# Shaping a minibinder around a tryptophan of a soapwort S-protein homolog

A tryptophan sits beside a phenylalanine in a loop of the S-protein homolog from *Saponaria officinalis*. Its broad indole ring offers both a nonpolar face and a hydrogen-bond donor, and an 83-residue helical minibinder started out against it. Every structure and binding effect described here was predicted by computation, not measured.

Target sequence: MNSYKKINAFILTLFLLSNVFITSSCSSSIQDNNDVSKVVPNLHFCYSLMPNTLIHIANYLNQGAALTVHCKSKDDDLGTQILDFGRYFEFRFKPNFWGTTLFYCDFSWSGGKQHIDIYKYKRDLHRCCDNCVWNVDNMGMHGINKFTIKSDVEFTWNTTI

Starting binder: NVEEEIEKLILEIALGGPDKKSIKKLKDFVEKVDLSDDDKEQSTKVVKEFEDKSDEVADNKEESEGFKFEILFFLIKLLKKQQ

The two are predicted to dock like this:
Amino acid sequence: MNSYKKINAFILTLFLLSNVFITSSCSSSIQDNNDVSKVVPNLHFCYSLMPNTLIHIANYLNQGAALTVHCKSKDDDLGTQILDFGRYFEFRFKPNFWGTTLFYCDFSWSGGKQHIDIYKYKRDLHRCCDNCVWNVDNMGMHGINKFTIKSDVEFTWNTTI
Amino acid sequence: NVEEEIEKLILEIALGGPDKKSIKKLKDFVEKVDLSDDDKEQSTKVVKEFEDKSDEVADNKEESEGFKFEILFFLIKLLKKQQ
Repeated sequence: MNSYKKINAFILTLFLLSNVFITSSCSSSIQDNNDVSKVVPNLHFCYSLMPNTLIHIANYLNQGAALTVHCKSKDDDLGTQILDFGRYFEFRFKPNFWGTTLFYCDFSWSGGKQHIDIYKYKRDLHRCCDNCVWNVDNMGMHGINKFTIKSDVEFTWNTTI
Repeated sequence: NVEEEIEKLILEIALGGPDKKSIKKLKDFVEKVDLSDDDKEQSTKVVKEFEDKSDEVADNKEESEGFKFEILFFLIKLLKKQQ
């Protein structure tokens, strides 16, 4: 690469880095919602764009109900898991270079069922970074933000089984 | 060459912003560039998301600026794959 290309690439990189920071600081990252009360700027960033990522799914259903979980990606089928109360299912992956990694799960128990995207790179990288915790209870599936330690992604049960 | 073509797309989008014409150029380029099958599949998926988003943000200045930088970042990734 000659010096003109190196200088242009360097300037473009600095420009992109500064604007990505500004956009991330000012932009809303609220997924699939038009609720004004949920429009909050993302003030936190993961230390890596491709962290070794843990998904942790825990059963907190009342009355000792068992939770059935079946997670997949395009290339991986993680198999059906049956979780007794207080048990959990974990798996690890590294997000792909292009930022398109997606895992989806089917949940079911005696009180309902649901299909959710348990991990979407654009939604999840800067909310849970390398440790994405989901607590599952009678009200639904609650995704925990790593930085605030509060639920920030919520899904409810479909009860028409 | 491929790197020069990517640099031209970067400049076009940085200076003129993303529009349907520039995103179509990007789509056509990604379809013909030499990438592994997996890289081609994933990069094509990203460009489809850009196509879909371009219809959503056409009249919103702030969303259009954020969208521009998403595309520029993608082009930097594409450039890295050529090295």

Initially, binder D39, Q42 and S43 in helix 3 and F74, K77, L78 and K81 in helix 4 surrounded target W98. Binder E41 and E70 formed salt bridges with target K74 and K122, respectively. Each trial altered the working design, meaning the best so far, and was compared with it.

## Trial 1: V46S

V46S made a far poorer predicted binder and was dropped. The helix 3 valine had only grazed target W98 and T100, yet with serine no reliable bound arrangement emerged. Such light contacts do not explain the drop.

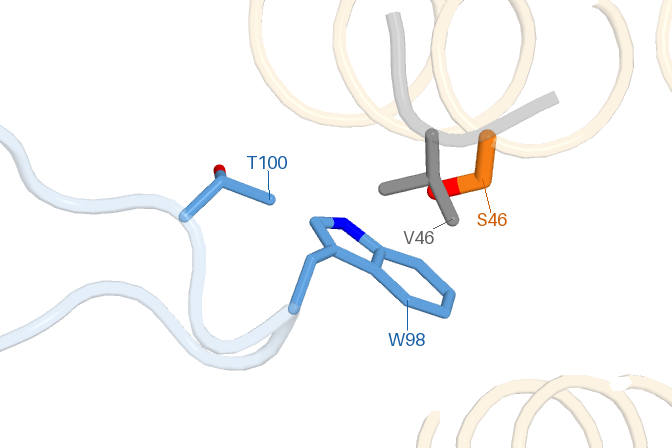
V46S near target W98 and T100, with the old side chain gray, the new one orange and target residues blue. Only one of the repeated predictions is pictured each time, with dashes for its possible hydrogen bonds; a bond that most other predictions lack is treated as absent in the text.

## Trial 2: Q42N

With Q42N, the modelled interface improved, and the change was kept. Both helix 3 amides lay against target W98 and hydrogen-bonded to T100. The binder shifted, so asparagine, one methylene shorter, may have allowed a better fit with the same chemistry.

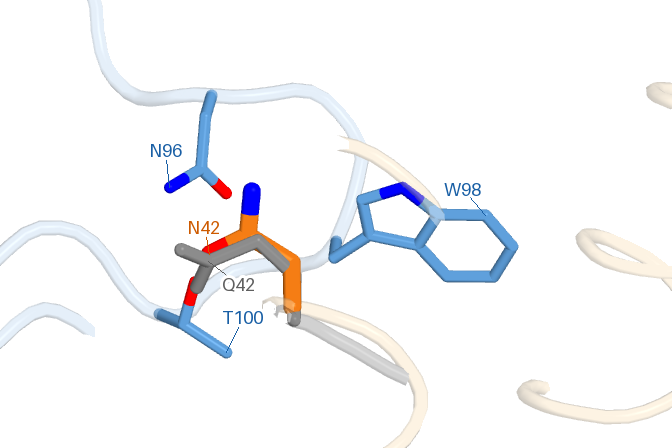
Q42N with target N96, W98 and T100.

## Trial 3: E70D

E70D ranked far lower and was discarded. The helix 4 glutamate had formed a salt bridge with target K122, whereas the variant could not be placed with confidence. Aspartate keeps the charge but may have lacked the reach in this arrangement.

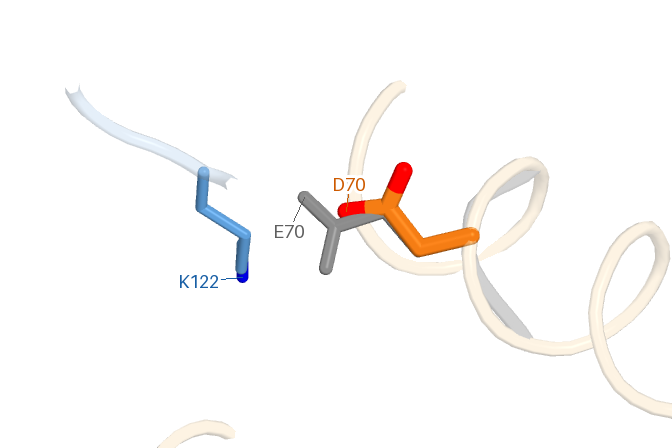
E70D, overlaid on the earlier pose, with target K122.

## Trial 4: E41Y

E41Y was predicted to strengthen binding and entered the working design. This helix 3 position lost its salt bridge to target K74 but still rested against that lysine as the binder moved. An aromatic ring can cover a lysine's hydrocarbon stem, which may have compensated.

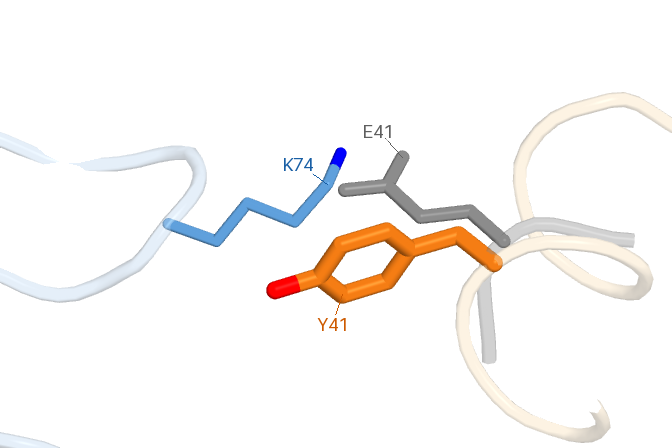
E41Y beside target K74.

## Trial 5: V46S

V46S, now alongside N42 and Y41, again gave much lower predicted affinity, so valine stayed. As before, its faint contact with target W98 and T100 gave way to an uncertain binding mode.

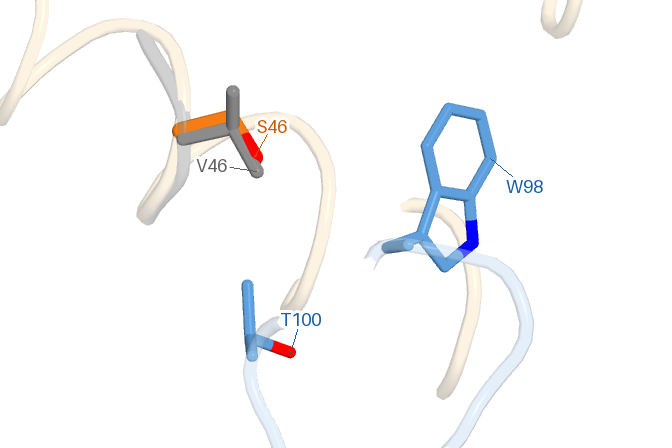
V46S, overlaid on the earlier pose, with target W98 and T100.

## Trial 6: K80M

K80M produced a better predicted binder and was carried forward. Lysine in helix 4 had merely brushed target F97, while methionine settled against it, plausibly because an uncharged, flexible chain suits an aromatic face. The binder also moved, bringing its F69 against target I22 and its I76 against target F15.

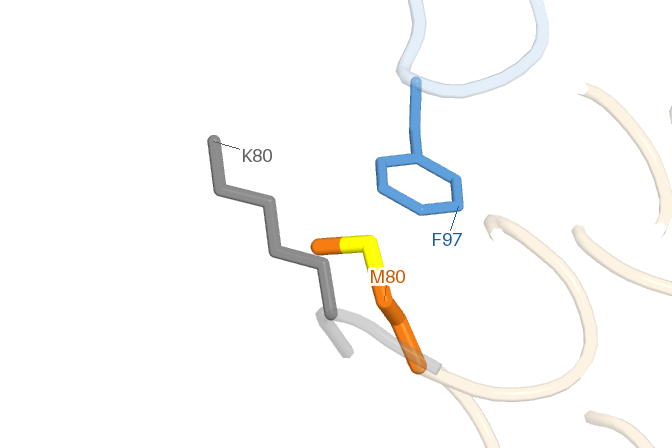
K80M next to target F97.

## Trial 7: K77R

The modelled interface deteriorated sharply with K77R, which was rejected. Both helix 4 side chains lay along target F97 and W98, but only lysine hydrogen-bonded to the F97 backbone. Binder L78 gained contact with W98 in the shifted complex without rescuing it. Lysine's compact tip probably fitted where arginine's broad guanidinium could not.

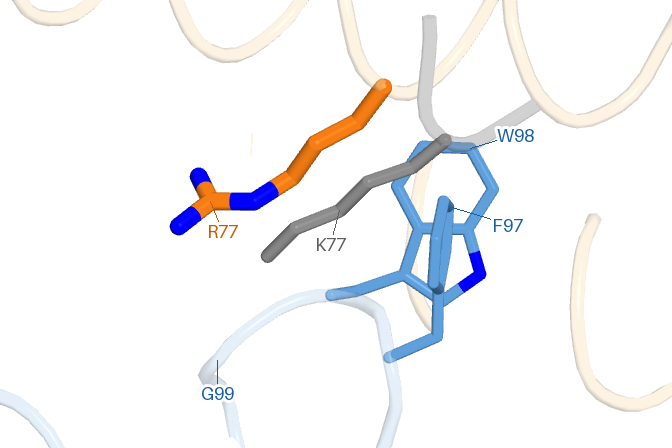
K77R with target F97, W98 and G99.

## Trial 8: Y41E, V46S, G66Y and E70D

Together, Y41E, V46S, G66Y and E70D ranked higher, and all four were adopted. In helix 4, G66 had scarcely reached target I22. Tyrosine instead nestled against L43, H44, F45 and H126 and hydrogen-bonded to the H44 backbone. Binder D70 hydrogen-bonded to target H126, replacing the salt bridge to K122.

In helix 3, E41 restored the salt bridge to target K74, and S46 hydrogen-bonded to K122 and the W98 backbone. Binder E49, F50 and K53 also engaged K122 as the complex rearranged. Binder N42 lost its bond to T100, and I76 left F15.

V46S and E70D had each ranked far lower alone, so their effects evidently depended on context. The tyrosine may have supported an arrangement that suited them, but no single change can take the credit.

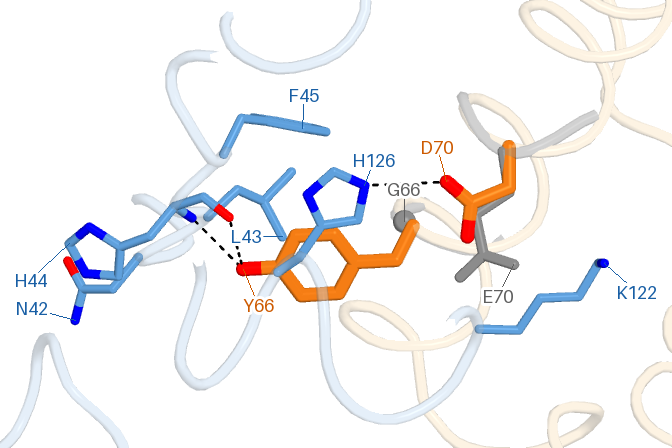
G66Y and E70D, with the old binder overlaid on the new pose, near target L43, H44, F45, K122 and H126.

## Trial 9: F74L

Predicted affinity was lower with F74L, and phenylalanine was retained. Leucine still touched target W98 from helix 4, but presumably covered the indole less well than a flat aromatic ring.

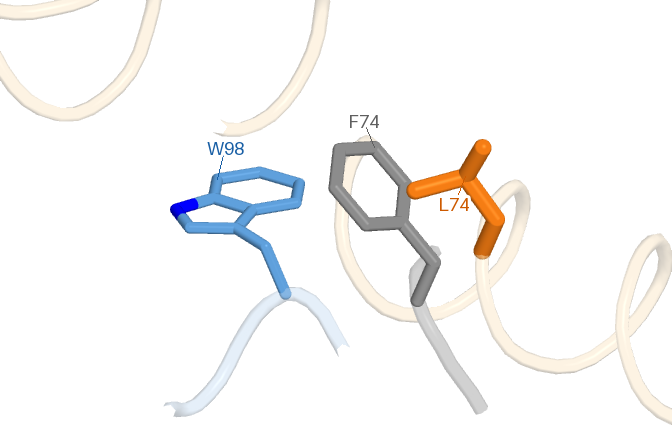
F74L against target W98.

## Trial 10: K61S, Y66K, F74I and L78I

K61S, Y66K, F74I and L78I, all in helix 4, were predicted to weaken binding greatly and were set aside. No dependable complex emerged. K61 had lacked a steady partner, but Y66 had occupied the patch around target F45, and F74 and L78 had flanked W98. Disturbing both patches may have been too much, though the individual effects are unknown.

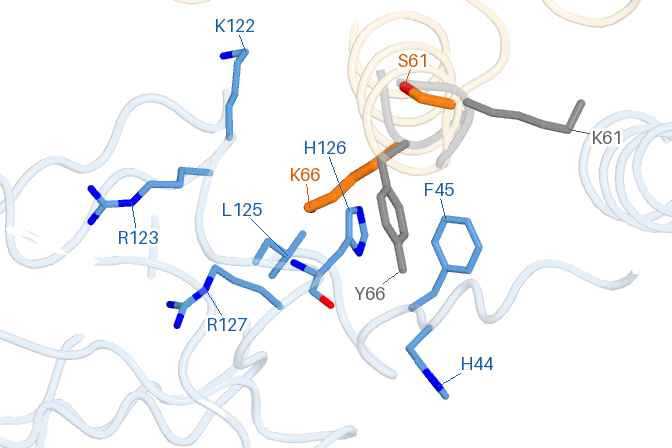
Y66K and K61S, overlaid on the earlier pose, near target H44, F45, K122 and H126.

## Trial 11: F73I

F73I improved the modelled interface and joined the working design. Both residues met target L49 from helix 4. The smaller isoleucine may have let the binder settle closer: after a shift, its helix 1 residue A14 reached target L16, and its F69 reached H126.

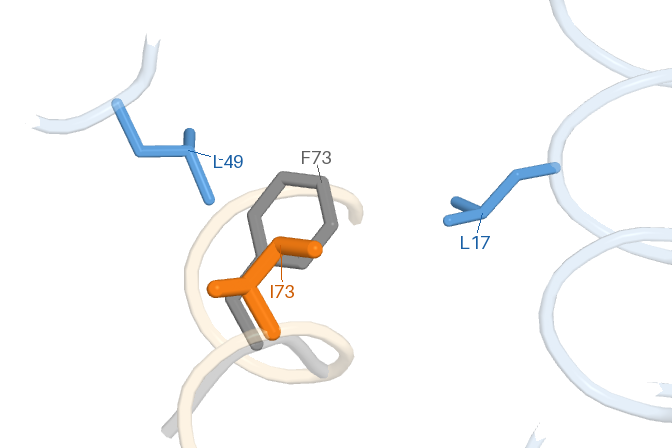
F73I with target L17 and L49.

## Trial 12: E65D, F69I, I76Y and L78V

Combining E65D, F69I, I76Y and L78V in helix 4 gave a poorer predicted binder, so none was kept. D65 still touched target L43, and V78 still touched W98. However, I69 retained only F45 of phenylalanine's partners, losing L17 and H126, and Y76 lacked isoleucine's contact with T13. Binder K45 also lost its hydrogen bond to the target T100 backbone. Thinner packing is a plausible cause, but it cannot be pinned on one change.

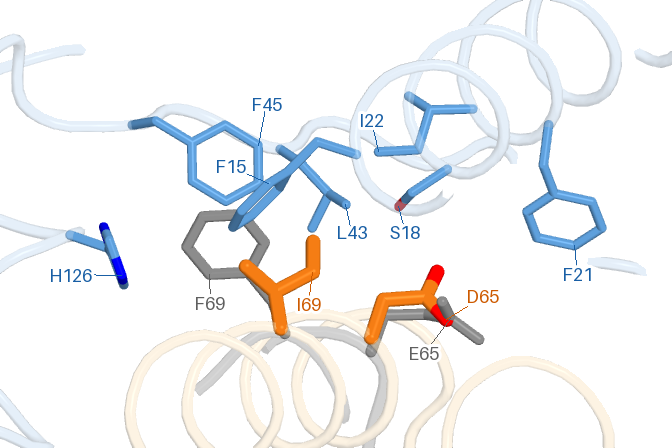
F69I and E65D near target F15, I22, L43, F45 and H126.

## Trial 13: D39E

D39E ranked lower, leaving aspartate in helix 3. Glutamate stayed against target W98 but lost the hydrogen bond to it, even as binder L35 gained contact with that residue. The extra methylene probably put the carboxylate out of position.

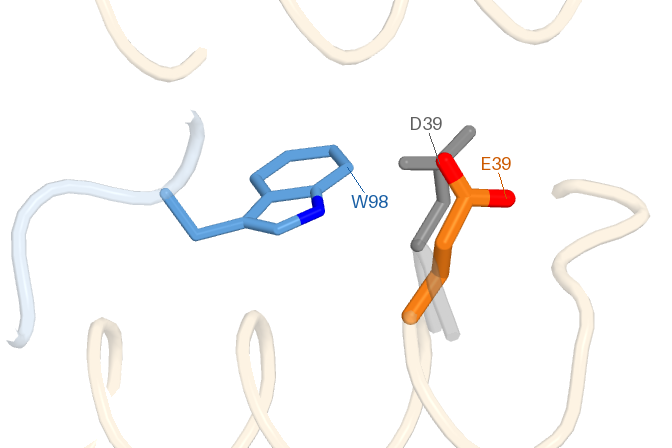
D39E beside target W98.

## Trial 14: Q83E

Q83E left predicted affinity essentially unchanged and was not adopted. The terminal glutamine had only skimmed target K6, and glutamate found no lasting partner. A charge on a presumably mobile chain end seemed to offer little.

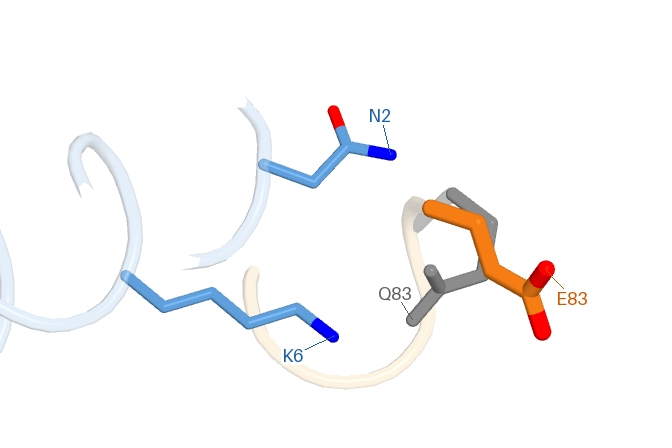
Q83E near target N2 and K6.

## Trial 15: E62R

E62R ranked about level with the working design, which kept glutamate. Both helix 4 residues hydrogen-bonded to the target N42 backbone and leaned on L43. Tolerance of the charge reversal suggests that charge mattered little here.

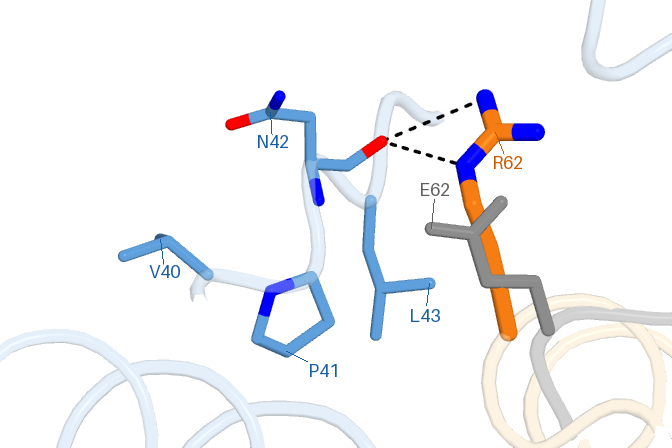
E62R with target V40, P41, N42 and L43.

## Trial 16: A14L, S46L, Y66G and K81E

Predicted affinity fell steeply with A14L, S46L, Y66G and K81E, and the set was discarded. Its position on the target was unresolved. Leucine might have crowded target L16 at position 14, and could not supply serine's side-chain hydrogen bonding at 46. Glycine removed the ring beside target F45, while glutamate replaced the lysine lying along F97 and W98. Any of these could have contributed.

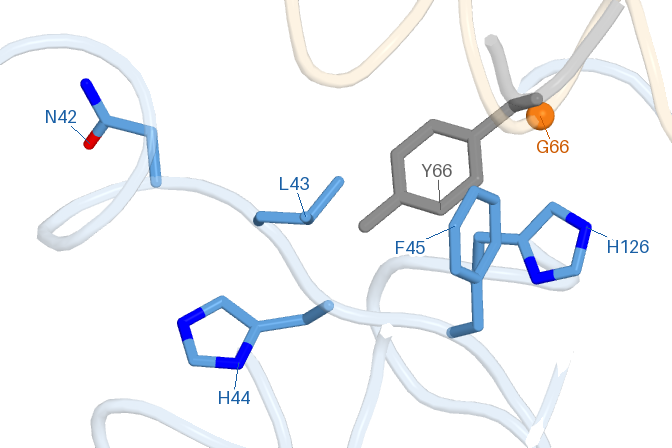
Y66G near target N42, L43, H44, F45 and H126.

## The final design

The best design came from trial 11 and carried Q42N, V46S, G66Y, E70D, F73I and K80M. It ranked far higher than the start, with a confidently predicted interface.

Final binder: NVEEEIEKLILEIALGGPDKKSIKKLKDFVEKVDLSDDDKENSTKSVKEFEDKSDEVADNKEESEYFKFDILIFLIKLLMKQQ

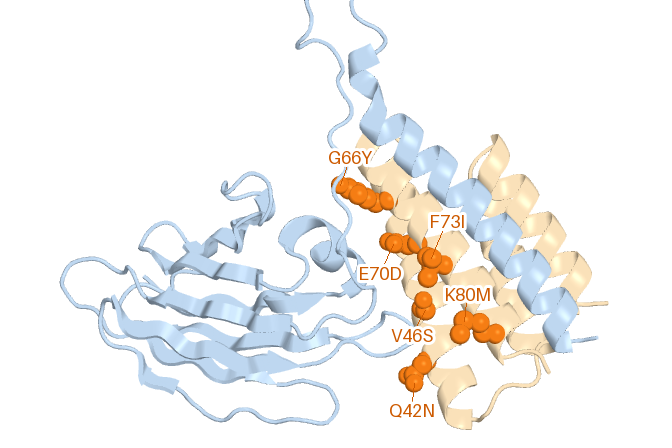
The final complex, with the target pale blue, the binder pale orange and side chains differing from the start as orange spheres.

## What this target wants from a binder

Around target F97 and W98, the predictions favor precisely sized side chains: aspartate at binder position 39, asparagine at 42, an aromatic ring at 74 and lysine at 77, with L78 and K81 completing the enclosure. Methionine at 80 helped when introduced, although it was not among the final contacts.

At the patch around target F45 and H126, they favor designs with aromatic Y66 and F69, though neither position was changed alone. Isoleucine is preferred to phenylalanine at 73, against target L49. Binder S46, E49, F50 and K53 engage target K122, while D70 bonds to H126. Position 41 can meet target K74 with glutamate or tyrosine, depending on context, and charge appears unimportant at 62 and 83.

The predictions argue against lengthening D39, replacing K77 with arginine, shrinking F74, or introducing S46 or D70 without their accompanying changes. At this interface, even chemically conservative swaps could cost predicted affinity.